Biochemist: A phenylalanine in a loop of our target, a NUDIX domain-containing protein from Bacillales, meets three aromatic side chains of an antibody Fv. Residues are numbered sequentially along each chain.

The target sequence is: MRDRAGVILVENNHVALIKRIRNDSVYYVFPGGGIDEGEDPKTAAKREAFEELGVTVNISECVSKVEFNGTQYFFLAEIFDGTFGTGQGEEYTGVNSDRGTYLPTWIDIENLSNLDVKPREVAIKVQSIFNNSTDYFFRE

The starting Fv is: VH: EVQLVQSGAEVKKPGESLKISCKGSGYSFTIYFISWVRQMPGKGLEWMGFIYPSSSYTNYAPSFQGQVTISADKSISTAYLQWSSLKASDTAMYYCARIVLSDYGFYLDSWGQGTLVTVSS VL: DIQMTQSPSSLSASVGDRVTITCRASQSIYNYLAWYQQKPGKAPKLLIYAASTLQSGVPSRFSGSGSGTDFTLTISSLQPEDFATYYCQQMYSSRLTFGQGTKVEIK

How does the antibody sit?

Structural biologist: All structures and outcomes here are computed predictions, with nothing measured at the bench. Heavy Phe33, Tyr52 and Tyr57 surround that target residue, Phe130. Heavy Ile31 lies against target Asn58, Ile59, Ser60 and Glu78, while light Tyr32 and Tyr92 rest on target Phe138. Our reference is always the best design so far.

Biochemist: Would swapping the reference for heavy F33Y improve our hit?

Structural biologist: No, it is a large predicted setback. Heavy Phe33, in CDR-H1, packs against target Ile129 and Phe130, while the tyrosine candidate has no reliable placement. This greasy patch may have no room or partner for a hydroxyl.

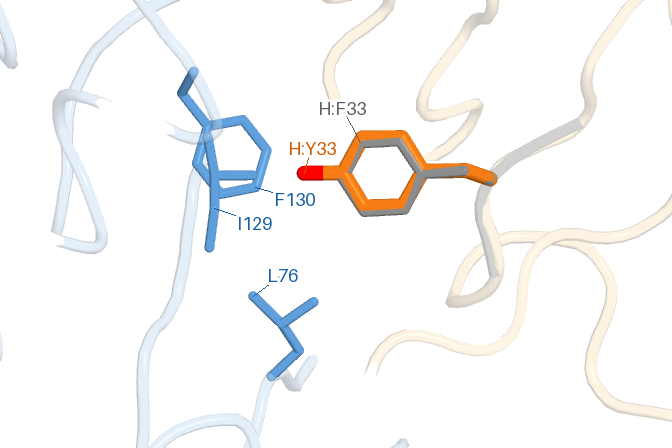
Heavy F33Y is laid onto the reference pose near target Leu76, Ile129 and Phe130, with the old side chain gray, the new one orange and target residues blue. These views use one predicted model apiece and draw its polar contacts as dashes; the description keeps to bonds found in a majority of the models.

Biochemist: If we make heavy Y104S, do we lose affinity?

Structural biologist: No, predicted affinity is about the same, so the reference stays. Heavy Tyr104 in CDR-H3 has no consistent contact, and serine only grazes target Phe138. The ring seems dispensable, although heavy Tyr57 loosens its hold on target Ile129 and Asn132.

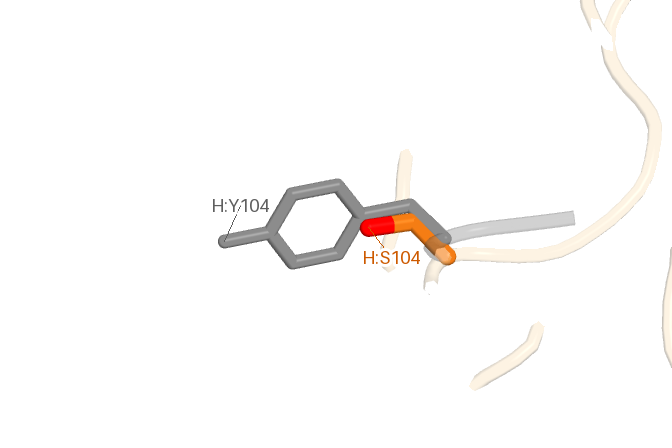
Heavy Y104S is shown with no target residue close enough to draw.

Biochemist: Is it correct that heavy T30S outperforms the reference?

Structural biologist: Correct, it is predicted to, and becomes the reference. This CDR-H1 threonine hydrogen-bonds to target Glu78; serine just brushes it, and heavy Ser54 also loses its bond there. However, heavy Ile31, Tyr32 and Tyr52 gain packing on target Ala77, Ser60 and Leu76, respectively. Dropping a methyl perhaps lets the loops settle.

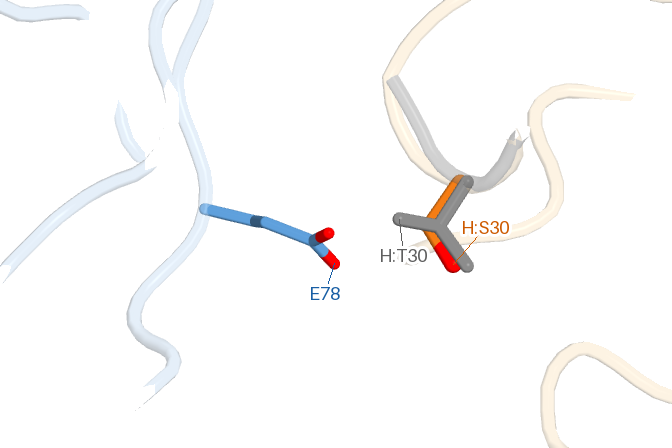
Heavy T30S is shown beside target Glu78.

Biochemist: Is the candidate with heavy Y52D and S55I a better binder?

Structural biologist: No, it is predicted to be far poorer. In CDR-H2, Tyr52 covers target Leu76 and Phe130, and Ser55 touches target Val10; the candidate finds no convincing pose. A charge on that hydrophobic surface is a plausible culprit, but isoleucine could also crowd the site.

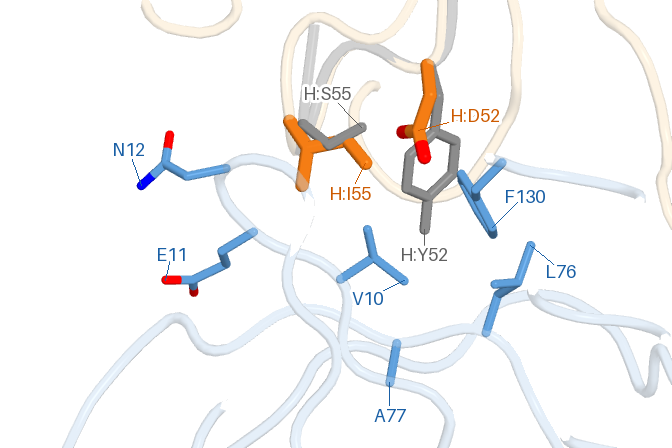
Heavy Y52D and S55I are laid onto the reference pose near target Val10, Leu76 and Phe130.

Biochemist: Would switching to light Y32E be an improvement?

Structural biologist: No, the prediction is a large setback. This CDR-L1 residue trades packing on target Phe138 for a salt bridge with target Arg139, while heavy Tyr57 lets go of target Ile129. In this setting, the charge pair apparently cannot repay the lost contacts.

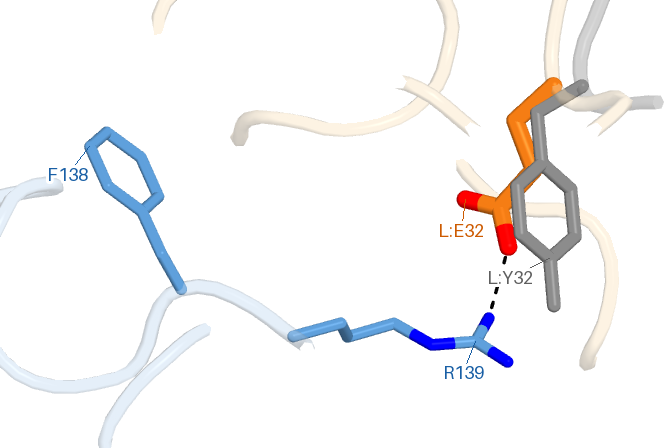
Light Y32E is shown with target Phe138 and Arg139.

Biochemist: Does heavy S30Q cost us affinity?

Structural biologist: Yes, predicted affinity falls. Where serine only skims target Glu78, glutamine packs against it and forms a hydrogen bond. Those extra contacts don't explain a loss, though the position may simply suit a short side chain.

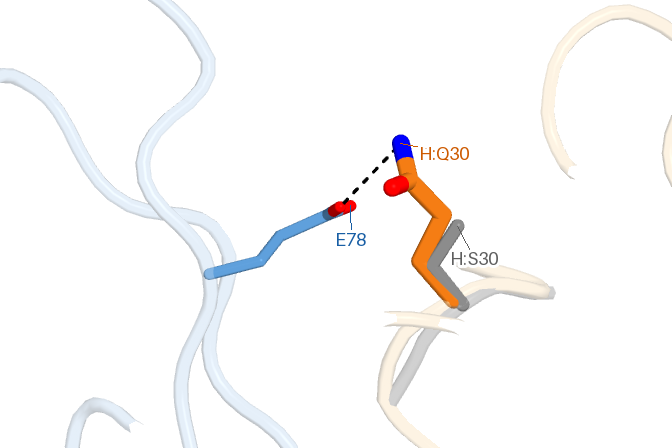
Heavy S30Q is shown next to target Glu78.

Biochemist: Can we say heavy L101I with light Y32E outperforms the reference?

Structural biologist: No, it underperforms in the prediction, though less severely than light Y32E alone. Light Glu32 again exchanges target Phe138 for Arg139. In CDR-H3, isoleucine keeps leucine's packing on target Val63 and Ile129, and neighboring heavy Ser102 gains a backbone hydrogen bond to target Lys125, which may soften the penalty.

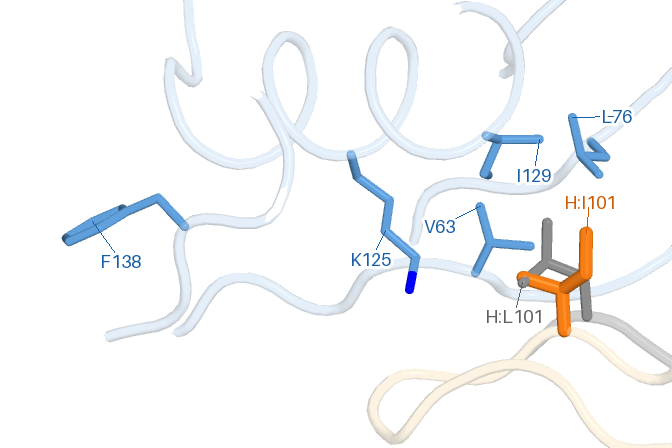
Heavy L101I is shown among target Val63, Leu76, Lys125 and Ile129.

Biochemist: Does heavy Y107R with light Y32E make a better binder?

Structural biologist: No, it is predicted to be on par, and the reference stands. Neither tyrosine nor arginine at this CDR-H3 position holds the target steadily. Light Glu32 gives up target Phe138 and now forms no salt bridge. Arginine seems to offset the glutamate's cost, but the contacts don't reveal how.

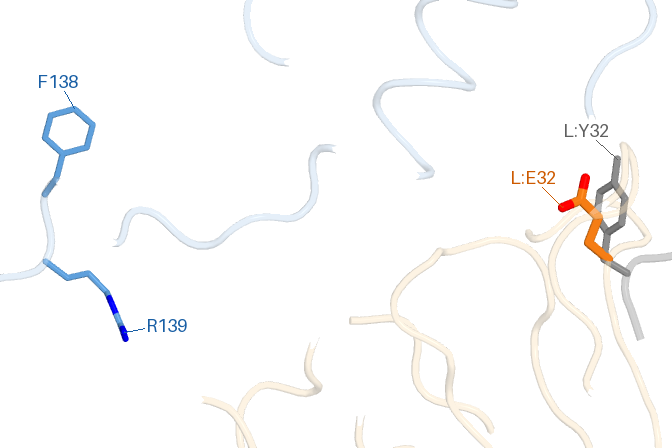
Light Y32E is shown near target Phe138 and Arg139.

Biochemist: Would adopting heavy S28T and D103E improve our hit?

Structural biologist: Yes, that is a predicted improvement, and both carry forward. In CDR-H1, serine grazes target Asn58, while threonine also brushes Glu78. In CDR-H3, glutamate keeps aspartate's backbone bond with target Cys62 and its packing and salt bridge with Lys65. Heavy Ser54 regains its bond to target Glu78. The longer acid might reach the lysine more comfortably, but neither change is isolated.

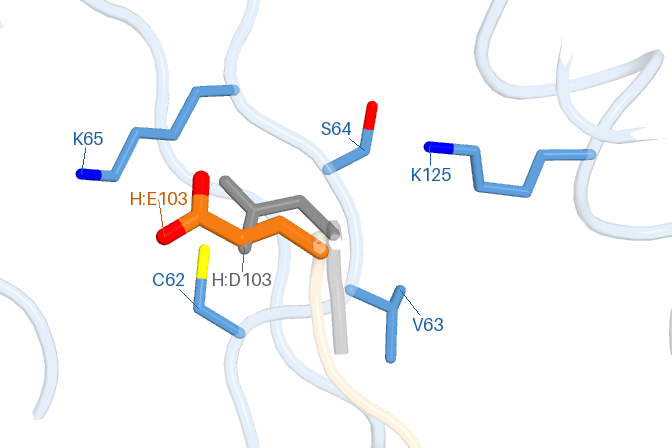
Heavy D103E is shown with target Cys62, Val63, Ser64 and Lys65.

Biochemist: If we make heavy T28K, S30N, Y32S and Y57I, do we lose affinity?

Structural biologist: Yes, computed affinity drops. Heavy Lys28 gains packing on target Asn58 and a bond to the Ile59 backbone, and heavy Asn30 bonds to target Glu78, as serine now does. But heavy Ser32 loses tyrosine's packing and hydrogen bond with target Glu61, and heavy Ile57 touches target Phe130 and Asn13 while releasing Asn131 and Asn132. Losing both tyrosines may outweigh the gains.

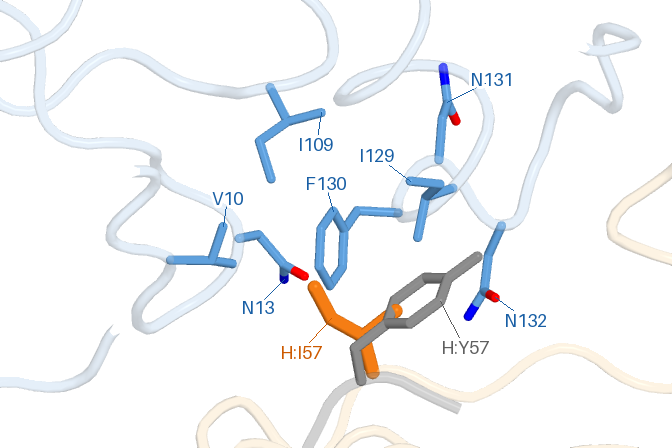
Heavy Y57I is shown near target Asn13, Phe130, Asn131 and Asn132.

Biochemist: Is it correct that heavy E103W with light Y30S outperforms the reference?

Structural biologist: Incorrect; it is predicted to underperform badly. Heavy Glu103 engages target Cys62 and Lys65, and light Tyr30 in CDR-L1 rests on target Glu140; the candidate has no trustworthy pose. Tryptophan is bulky and cannot form the salt bridge, though the light change may share the blame.

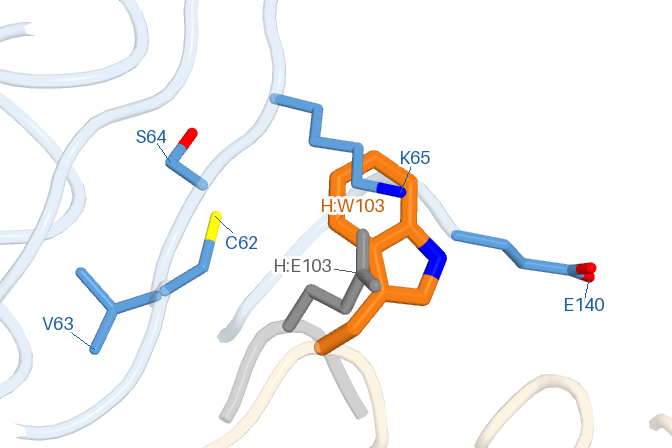
Heavy E103W is laid onto the reference pose near target Cys62 and Lys65.

Biochemist: Is heavy E103D with light Y30K, N31D and Y32P the better binder?

Structural biologist: No, it is modelled as poorer. Light Lys30 replaces packing on target Glu140 with a salt bridge, light position 31 stays out of contact, and proline loses tyrosine's faint touch on target Arg139. Heavy Asp103 now only skims target Cys62 and Lys65. Aspartate holds both in earlier designs, so the altered light loop may be shifting the fit.

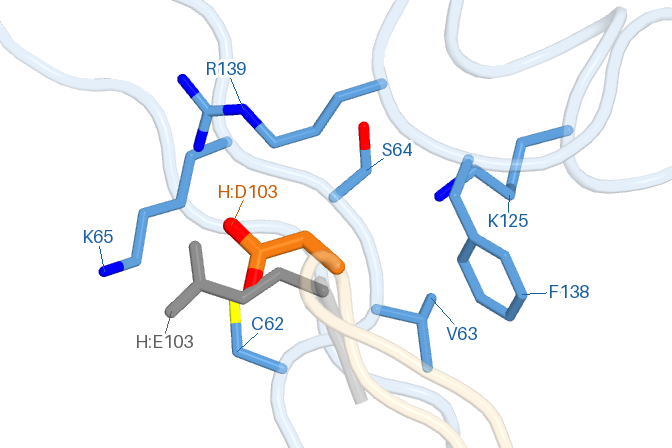
Heavy E103D is shown near target Cys62, Lys65 and Lys125.

Biochemist: Would taking heavy L101I and Y107R with light Y30K and Y32E improve our hit?

Structural biologist: Yes, it is a predicted improvement and our new reference. Heavy Ile101 preserves the packing on target Val63 and Ile129, and heavy Ser102 again bonds to target Lys125. Heavy Arg107 has no steady contact, nor do light Lys30 and Glu32, which give up target Glu140 and Arg139. Light Tyr32 is already off target Phe138 in the outgoing reference, so replacing it may cost less. No single change can take the credit.

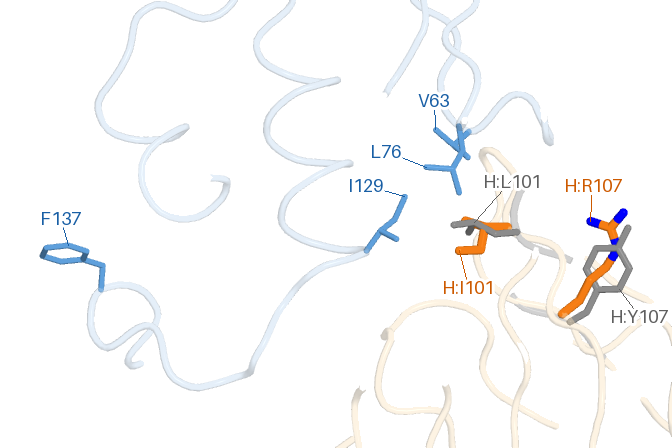
Heavy L101I and Y107R are shown with target Val63, Leu76, Ile129 and Phe137.

Biochemist: Do we lose affinity with heavy Y57V?

Structural biologist: Yes, predicted affinity falls. Valine in CDR-H2 still packs on target Phe130 but lacks tyrosine's hydrogen bond to the Asn131 backbone, and heavy Ser102 loses its bond to target Lys125. Together with the isoleucine candidate, this suggests hydrophobicity alone is insufficient here.

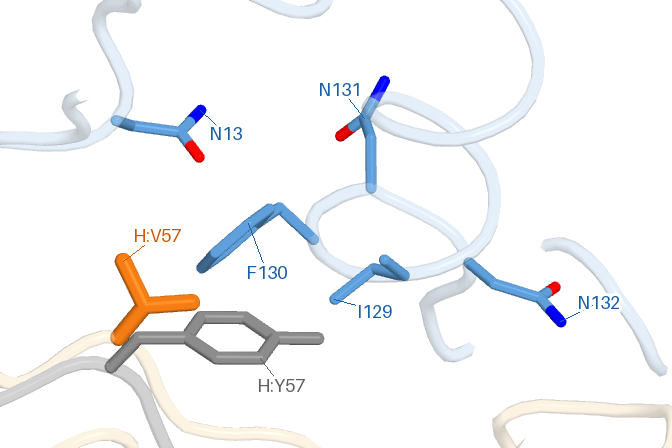
Heavy Y57V is shown near target Phe130, Asn131 and Asn132.

Biochemist: Which design is best overall?

Structural biologist: The one carrying heavy S28T, T30S, L101I, D103E and Y107R with light Y30K and Y32E. It is predicted to bind far better than the start, with a confidently modelled interface.

Its sequence is: VH: EVQLVQSGAEVKKPGESLKISCKGSGYTFSIYFISWVRQMPGKGLEWMGFIYPSSSYTNYAPSFQGQVTISADKSISTAYLQWSSLKASDTAMYYCARIVISEYGFRLDSWGQGTLVTVSS VL: DIQMTQSPSSLSASVGDRVTITCRASQSIKNELAWYQQKPGKAPKLLIYAASTLQSGVPSRFSGSGSGTDFTLTISSLQPEDFATYYCQQMYSSRLTFGQGTKVEIK

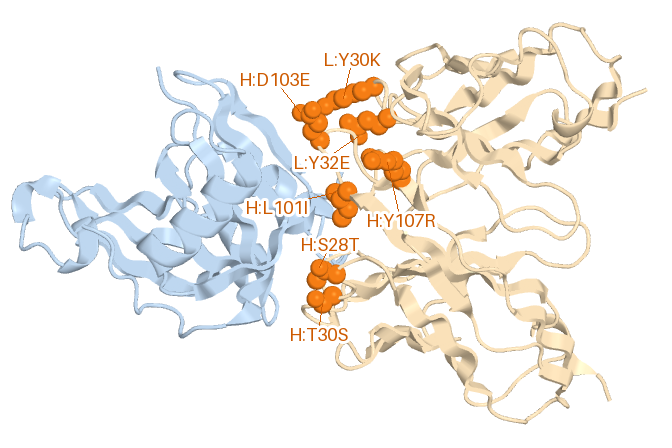
The final complex shows the target in pale blue, the binder in pale orange and side chains differing from the start as orange spheres.

Biochemist: So what does this target want from a binder?

Structural biologist: The predictions favor an interface carried by the heavy chain. Its Phe33, Tyr52, Ile101 and Phe106 give hydrophobic cover to target Val63, Leu76, Ile129 and Phe130, while heavy Tyr57 adds a ring that can also bond to the target backbone. Along the target strands, they favor heavy Ile31 against Asn58 through Ser60, heavy Tyr32 on Glu61, small serines at heavy 30 and 54 beside Glu78, and an acid at heavy 103 facing Lys65.

They argue against a hydroxyl at heavy 33, glutamine at heavy 30 and small aliphatics at heavy 57. Less certainly, since these come with other changes, they disfavor charge at heavy 52 and a bulky aromatic at heavy 103. Light-chain effects depend on context, and an added salt bridge or hydrogen bond does not by itself predict tighter binding.